Mutating an antibody Fv against a DUF2087 protein from Priestia

The target was a DUF2087 domain-containing protein from Priestia, possibly a single domain of a longer chain. Its site spanned helices and loops where lysines, arginines and acidic residues lay among a few hydrophobic side chains.

Target sequence: MYIDKYQISEEEIKKVLNIYFKEERLIQIPKKEKKRVIILLYISRKFQKNTYYTEKEVNEILKDVFEDFVMIRRYLIDYKFLNRNKEGTKYRVVNI

Starting Fv: VH: QVQLVQSGAEVKKPGASVKVSCKASGYTFTDNRMNWMRQAPGQGLEWMGWIYLSNGTTTYADKFQGRVTFTLDTSISTAYMELSRLRSDDTAVYYCARGGTSKSRAFAYWGQGTLVTVSS VL: DVVMTQSPLSLPVTLGQPASISCRSSQSLLGTKGKNYLHWYLQKPGQSPQLLIYLASNRASGVPDRFSGSGSGTDFTLKISRVEAEDVGVYYCMQGFYKPRTFGQGTKLEIK

Folding the sequences together gives this model.
């Protein structure tokens, strides 16, 4: 849904990832939504497809990405890159 | 020259615990993690987890969660791996390893290995 | 867990001849800046693993130039242009992108 809202080229993805990542760590959250969607799409790849994660396991993956990993987790849910159950006990990457 | 020197071989009975040490020397700090792997006799390598050297934060592979503990004694540049409730299938050589200068997430430096034998 | 599949598992080679080892990942290892988080290790008989190739194609310090790595995404290859006696051992690929880190099953290289 949010990816479909924007026409994102492979060249644009490379440029945004070059600017916003250093050694696979996000240096800041982009202010513009299109750029934010790009970094969230990339971060979602850190999760294995067809796998359920606990919140703790999600946090452990995201701690390698950004100091405020809770904010990233919230964005991944809000932008529909991750799904979670109502109880917050199971997370899964959305297949794109 | 960077060296990781591990403690000597151990023989344990099922149900016991083992604590393997890994002392670091002669290196420039480039990767902030100490990794632990094991290798059962005649088998491949298995990652057990890591500990961050700066703050002692740990990550354990799911298979070992609840049985393994990584700790540090920074005063003597030593990391520890303790595995509890040992079973015969825990018989393996246990390795510590660290990354190099490139932050490639590769393990550039390995300890010599510690054989842990679990037998009844 | 991401599955790393090596081929062949047993590799007898005539001294001085080339050798090639394949490694396939169940999920892409391509990161930012075109980096593929795929690494190759050699475990010589009775020794610890040693790093040969990092990030798919970079030789580790002290590794002879007869070793080369290539590939991207899910398919990777280690090549030895002319096998020497000291190349005997078990070769492992490892992915550094996902948790847990996972290794291939190993390829045992022997001189026939």
């Amino acid at each position: 849904m949010y990816i479909d809202k924007y026409q994102i080229s492979e060249e644009e993805i490379k440029k945004v990832l070059n600017i916003y990542f250093k050694e696979e760590r996000l240096i800041q959250i982009p202010k513009k939504e299109k750029k934010r969607v790009i970094i969230l799409l990339y971060i979602s790849r850190k999760f294995q497809k067809n796998t359920y994660y606990t919140e703790k396991e999600v946090n452990e993956i995201l701690k390698d990405v950004f100091e405020d990993f809770v904010m990233i987790r919230r964005y991944l849910i809000d932008y529909k890159f991750l799904n979670r159950n109502k109880e917050g006990t199971k997370y899964r990457v959305v297949n794109i | 020259q960077v060296q990781l020197v591990q403690s000597g071989a151990e023989v344990k009975k099922p149900g016991a615990s083992v604590k393997v040490s890994c002392k670091a020397s002669g290196y420039t700090f480039t990767d902030n993690r100490m990794n632990w792997m094991r290798q059962a006799p005649g088998q491949g390598l298995e990652w057990m987890g890591w500990i961050y050297l700066s703050n002692g934060t740990t990550t354990y592979a799911d298979k070992f969660q609840g049985r393994v503990t990584f700790t540090l004694d920074t005063s003597i540049s030593t990391a520890y791996m303790e595995l509890s409730r040992l079973r015969s299938d825990d018989t393996a050589v246990y390795y510590c390893a660290r990354g190099g200068t490139s932050k490639s997430r590769a393990f550039a430096y390995w300890g010599q290995g510690t054989l842990v034998t679990v037998s009844s | 867990d991401v599955v790393m599949t090596q081929s062949p598992l047993s590799l007898p080679v005539t001294l001085g001849q080339p050798a090639s080892i394949s490694c396939r990942s169940s999920q892409s290892l391509l990161g930012t800046k075109g980096k593929n988080y795929l690494h190759w290790y050699l475990q010589k008989p009775g020794q610890s693993p040693q790093l040969l190739i990092y990030l798919a194609s970079n030789r580790a310090s002290g590794v002879p130039d007869r070793f080369s790595g290539s590939g991207s995404g899910t398919d990777f290859t280690l090549k030895i242009s002319r096998v020497e006696a000291e190349d005997v051992g078990v070769y492992y690929c490892m992915q550094g992108f996902y948790k847990p880190r996972t290794f291939g099953q190993g390829t045992k290289l022997e001189i026939k």

Residues are numbered sequentially along each chain, not by an antibody scheme. Every structure and outcome here came from a model's prediction of the interface, and none was measured in a lab.

1. The first mutant combined heavy-chain T59R and K103A with light-chain L30F and G34D, and predicted affinity rose. Heavy-chain Arg59 formed a salt bridge with target Asp64, as did light-chain Asp34 with target Lys14. Heavy-chain Ala103 still touched target Glu23 but gave up the lysine's salt bridge, while light-chain Phe30 kept a backbone hydrogen bond to target Arg45. The new charge pairs may have helped, though no mutation was tested alone. This became the parent sequence.

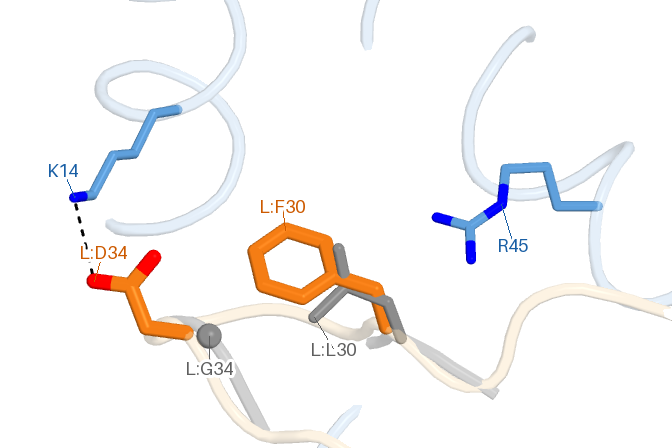
Light-chain L30F and G34D beside target Lys14 and Arg45, with old side chains gray, new ones orange and target residues blue. Each close-up shows one of several predicted models, with close polar atoms joined by dashes; some don't hold up in repeat predictions, and the text doesn't count them.

2. Heavy-chain A103I with light-chain F30Y left the modelled interaction about the same. The isoleucine rested against target Glu23 as alanine had, and the tyrosine kept the backbone bond to target Arg45. Heavy-chain Arg59 added contact with target Glu60 to no evident benefit, and the parent sequence was retained.

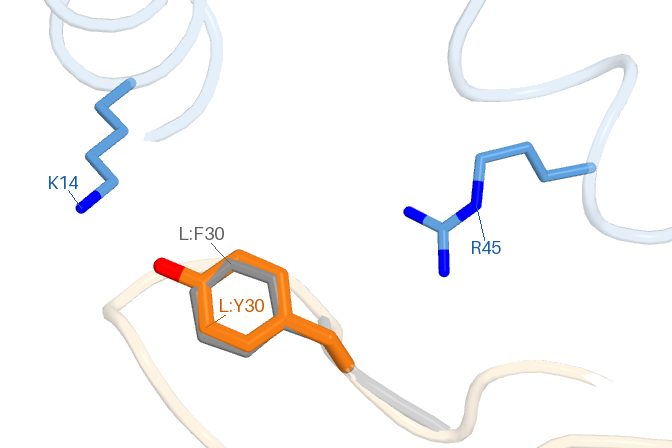
Light-chain F30Y with target Lys14 and Arg45.

3. Light-chain Y37R gave a predicted loss. Arginine still lay against target Glu24, but it lost the tyrosine's hydrogen bond and formed no salt bridge in exchange. Heavy-chain Arg105 also lost its packing against that glutamate, suggesting that another positive side chain disturbed the local arrangement.

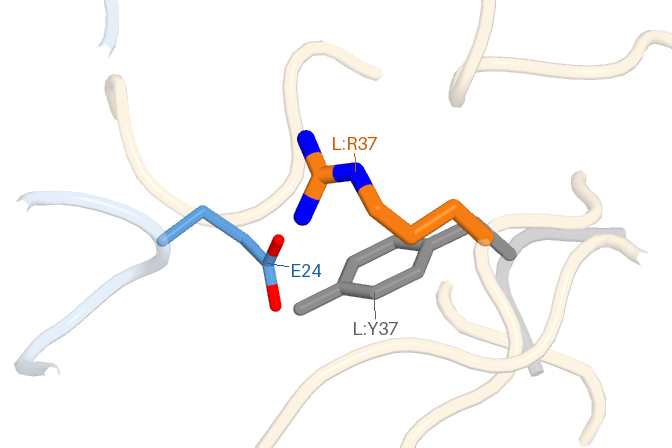
Light-chain Y37R with target Glu24.

4. With light-chain P100N, the modelled interaction got stronger. Neither residue at this CDR-L3 position made a lasting target contact, but neighboring light-chain Lys99 now settled against target Glu60 and Ile61. Proline restricts the backbone, so removing it may have let the loop fit better. The mutation joined the parent sequence.

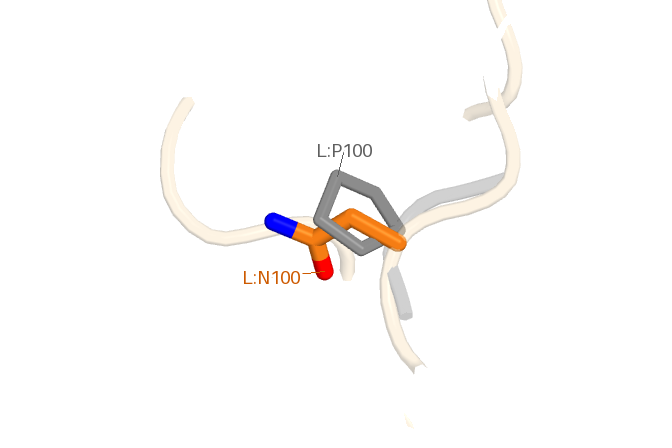
Light-chain P100N, with no target residue near enough to be drawn.

5. Light-chain F30V was expected to be a weaker binder. The hydrogen bond from this CDR-L1 residue's backbone to target Arg45 survived, so the contacts did not explain the decline. Phenylalanine stayed.

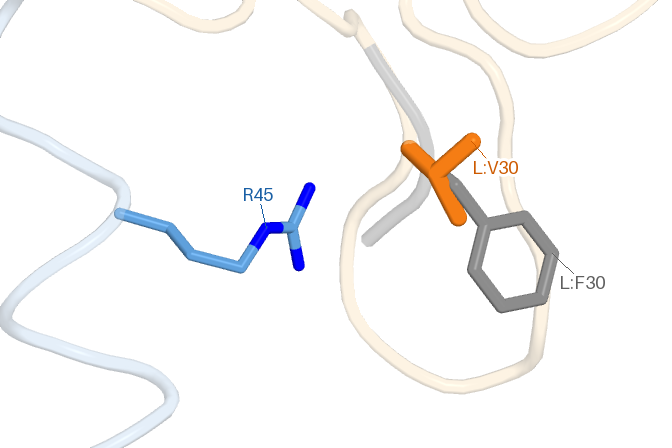
Light-chain F30V with target Arg45.

6. After light-chain F97I, predicted affinity fell sharply. The CDR-L3 phenylalanine had rested against target Tyr42, Arg45 and Lys46, whereas isoleucine only grazed target Glu24, Tyr42 and Lys46. Light-chain Val2 also lost hold of target Gln48. A flat ring probably fitted the tyrosine and the long basic side chains better than a branched group could.

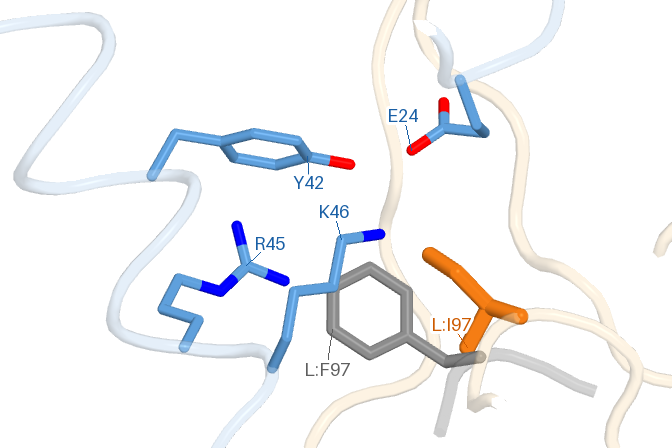
Light-chain F97I among target Glu24, Tyr42, Arg45 and Lys46.

7. Heavy-chain R33F and the reversion R59T together produced a large predicted gain. In CDR-H1, Arg33 had only brushed target Asp64, while Phe33 packed against target Arg25. In CDR-H2, Thr59 traded the arginine's salt bridges with target Glu60 and Asp64 for hydrogen bonds to the backbone and side chain of Glu60. Heavy-chain Trp50 gained contacts with target Lys63 and Asp64, and heavy-chain Asn55 bonded to target Glu67, although some CDR-H3 contacts with target Glu23 disappeared. The neutral residues may have seated the heavy chain better near the target's basic groups, but their separate effects were unknown. Both entered the parent sequence.

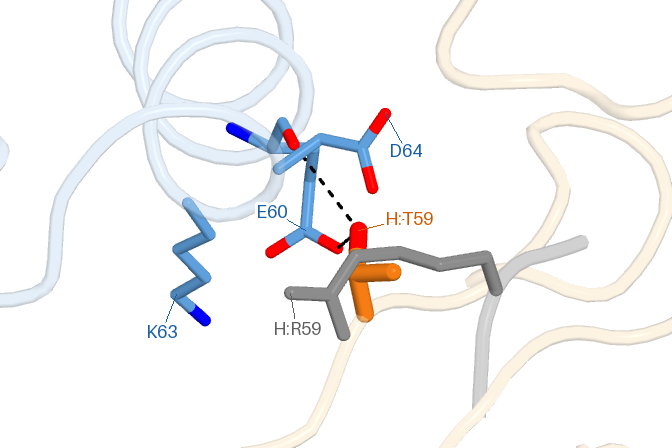
Heavy-chain R59T with target Glu60, Lys63 and Asp64.

8. A mutant carrying heavy-chain A103G and S104L plus light-chain T32L and K99R was less likely to bind, by the model. Heavy-chain Leu104 lost the serine's side-chain hydrogen bond to target Glu23. Light-chain Leu32 still nestled against target Leu17, Phe21 and Tyr42, but lost a side-chain bond to target Glu24 and a backbone bond to Tyr42. Contacts at the other mutated positions were unchanged. Removing hydroxyls beside glutamates was a plausible cause, though not an isolated one.

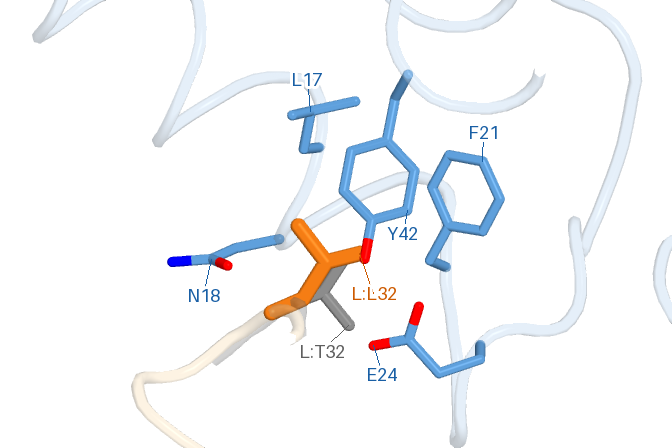
Light-chain T32L with target Leu17, Asn18, Phe21, Glu24 and Tyr42.

9. Light-chain F97L made binding far less likely, by the model. In the parent sequence, the ring lay against target Glu24, Tyr42 and Lys46, and the residue's backbone bonded to Lys46. The mutant could not be placed reliably on the target. As with isoleucine, hydrophobicity alone seemed insufficient.

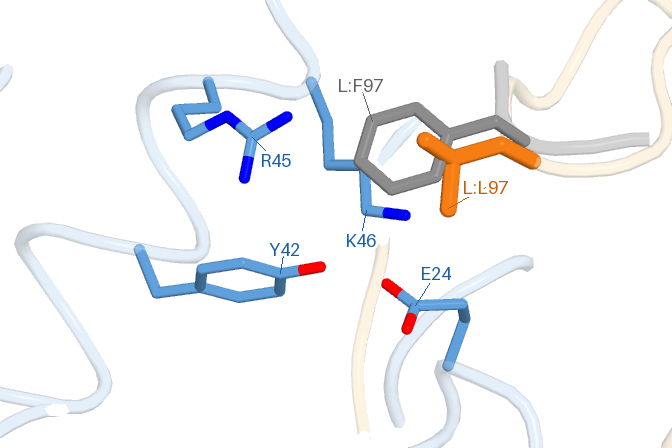
Light-chain F97L overlaid on the parent's pose, with target Glu24, Tyr42, Arg45 and Lys46.

10. Pairing light-chain T32S with F97M brought a large predicted loss. No dependable complex emerged, so the new contacts could not be read. Serine kept the threonine's hydroxyl but dropped its methyl group beside target Leu17, Phe21 and Tyr42, while methionine removed the ring beside target Lys46. Either could have contributed.

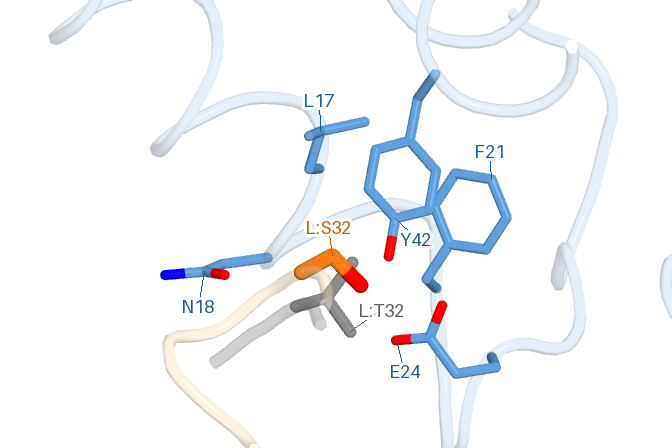
Light-chain T32S overlaid on the parent's pose, with target Leu17, Asn18, Phe21, Glu24 and Tyr42.

11. With light-chain F97M alone, the modelled interaction got much weaker. Methionine scarcely reached target Lys46, and hydrogen bonds from elsewhere in the Fv to target Glu23, Arg45 and Glu60 were lost. This mutation was thus enough for a loss like the preceding one, leaving the effect of T32S unresolved.

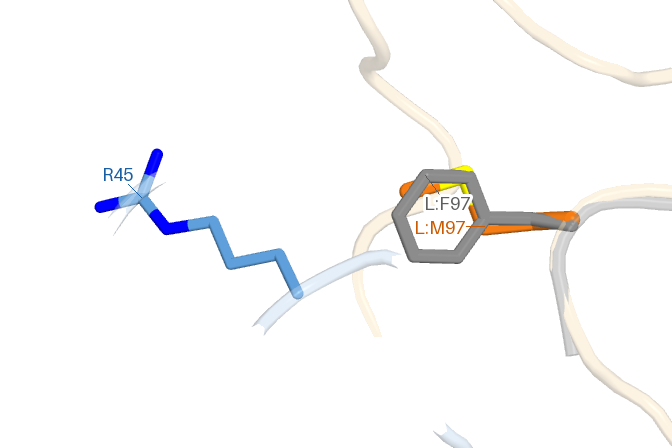
Light-chain F97M with target Arg45, the parent overlaid on the mutant's pose.

12. Light-chain T32D and Y37F sent predicted affinity steeply down. The model found no convincing arrangement for this mutant. Aspartate put a negative charge where threonine had bonded to target Glu24 and touched hydrophobic residues, which was probably unfavorable. Phenylalanine also removed a hydroxyl from the ring near target Glu23 and Glu24, so the cause remained uncertain.

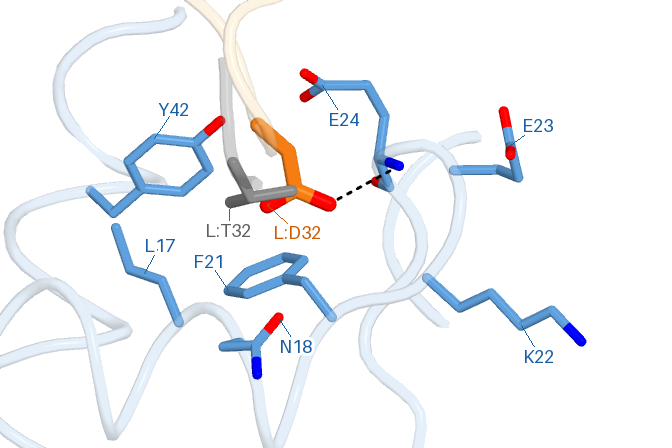
Light-chain T32D with nearby target residues including Leu17, Phe21, Glu24 and Tyr42.

13. Heavy-chain R105A was expected to be a much weaker binder. This CDR-H3 arginine had formed a salt bridge with target Asp64, bonded to the target backbone at Glu23 and Asp64, and leaned on target Glu24. Alanine held none of these, and heavy-chain contacts with target Arg25 and Glu67 also vanished. The arginine's reach and charge apparently outweighed any repulsion from nearby target Lys46.

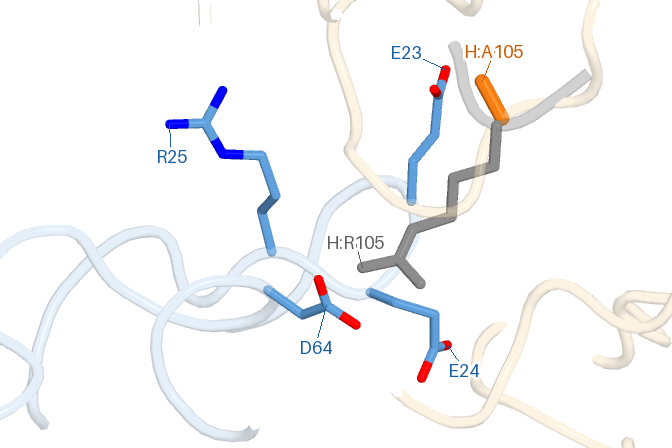
Heavy-chain R105A with target Glu23, Glu24, Arg25 and Asp64.

14. Combining heavy-chain W50M and T58H with light-chain K33N and F97D led to a large predicted loss. In the parent sequence, the heavy-chain pair had engaged target Lys63 and Asp64, and light-chain Lys33 had met target Asn18. The mutant gave no trustworthy structure for comparison. Earlier results made the loss of light-chain Phe97 a likely contributor, without clearing the other mutations.

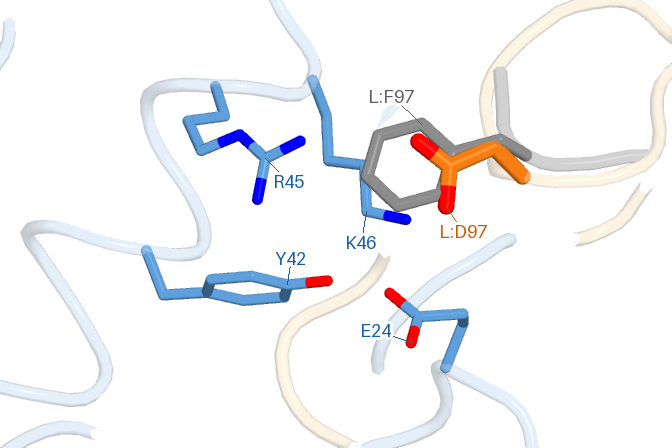
Light-chain F97D overlaid on the parent's pose, with target Glu24, Tyr42, Arg45 and Lys46.

15. The mutant with heavy-chain F33D and light-chain S28N, F97Y and R101S was far less likely to bind, by the model. Its position on the target was uncertain. It lacked both the heavy-chain ring that had met target Arg25 and the light-chain arginine that had paired with target Asp64. Amid those changes, it could not show whether tyrosine was tolerated at light-chain position 97.

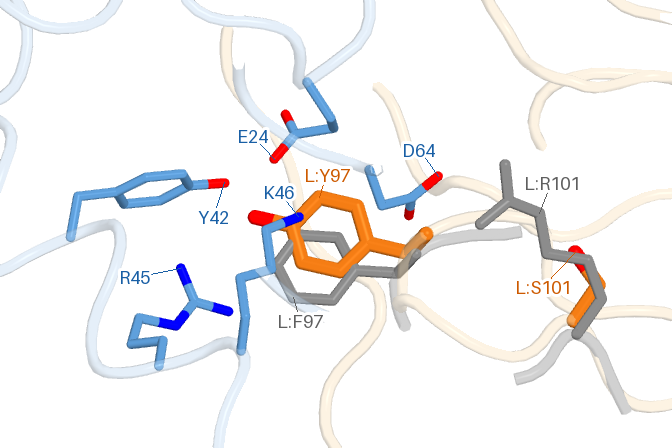
Light-chain F97Y and R101S overlaid on the parent's pose, with target Glu24, Tyr42, Arg45, Lys46 and Asp64.

16. Light-chain Y98L greatly weakened the modelled interaction. Leucine kept the tyrosine's contact with target Lys46 and reached target Gln48, but the Fv shifted. CDR-L1 picked up contacts while heavy-chain Phe33 left target Arg25 and heavy-chain Trp50 left target Lys63 and Asp64. The tyrosine may have helped hold an orientation that suited both chains.

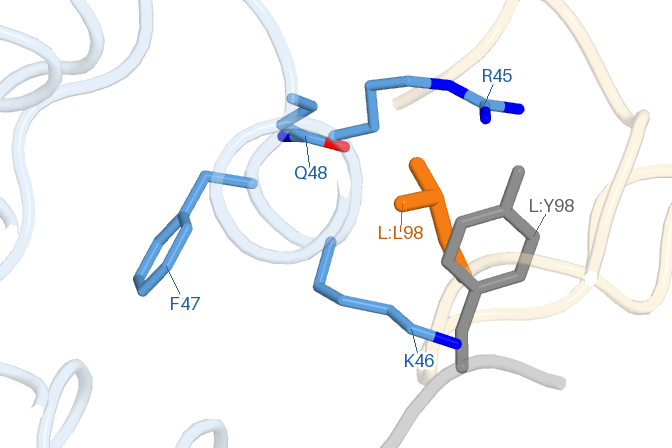
Light-chain Y98L with target Arg45, Lys46, Phe47 and Gln48.

17. With light-chain Y37A, predicted affinity was essentially unchanged. Tyrosine had lain against target Glu23 and Glu24, and alanine made no persistent contact, so the ring seemed dispensable here. The earlier Y37R loss may therefore have reflected the added arginine, although that mutant had a different parent sequence. Alanine was not carried forward.

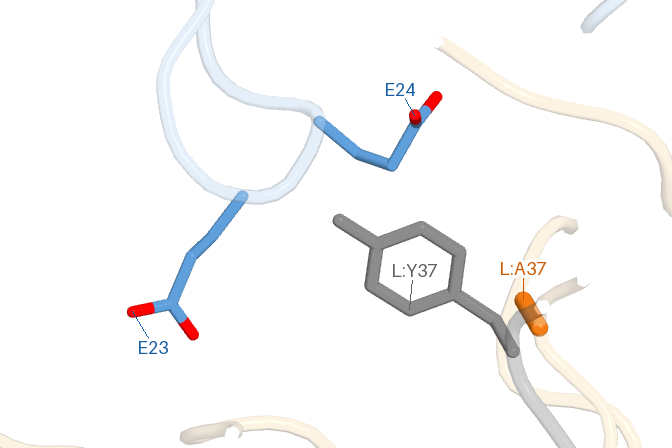
Light-chain Y37A with target Glu23 and Glu24.

The best design overall was mutant 7, which was expected to be a much stronger binder than the starting Fv and had a confidently modelled interface. It carried heavy-chain R33F and K103A and light-chain L30F, G34D and P100N, with heavy-chain position 59 back at threonine.

Final Fv: VH: QVQLVQSGAEVKKPGASVKVSCKASGYTFTDNFMNWMRQAPGQGLEWMGWIYLSNGTTTYADKFQGRVTFTLDTSISTAYMELSRLRSDDTAVYYCARGGTSASRAFAYWGQGTLVTVSS VL: DVVMTQSPLSLPVTLGQPASISCRSSQSLFGTKDKNYLHWYLQKPGQSPQLLIYLASNRASGVPDRFSGSGSGTDFTLKISRVEAEDVGVYYCMQGFYKNRTFGQGTKLEIK

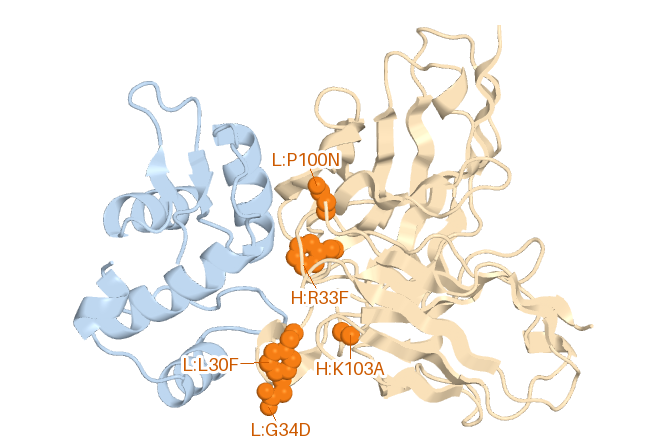
The whole final complex, with the target pale blue, the binder pale orange and side chains that differ from the start as orange spheres.

In the light chain, the predictions favored aromatic residues in CDR-L3: Phe97 against target Glu24, Tyr42 and Lys46, and Tyr98 against Lys46. They also preferred asparagine to proline at light-chain position 100, and phenylalanine to valine at position 30. In the heavy chain, they favored the long, positive Arg105, which linked target Glu23 and Asp64.

Evidence from combined mutations was less direct. It supported heavy-chain Phe33 by target Arg25, light-chain Asp34 opposite target Lys14, and small hydroxyl side chains facing target glutamates at heavy-chain positions 59 and 104 and light-chain position 32. The changes to avoid, by the model, were aliphatic replacements for the CDR-L3 rings, trimming heavy-chain Arg105 to alanine, and arginine at light-chain position 37, even with a target glutamate beside it.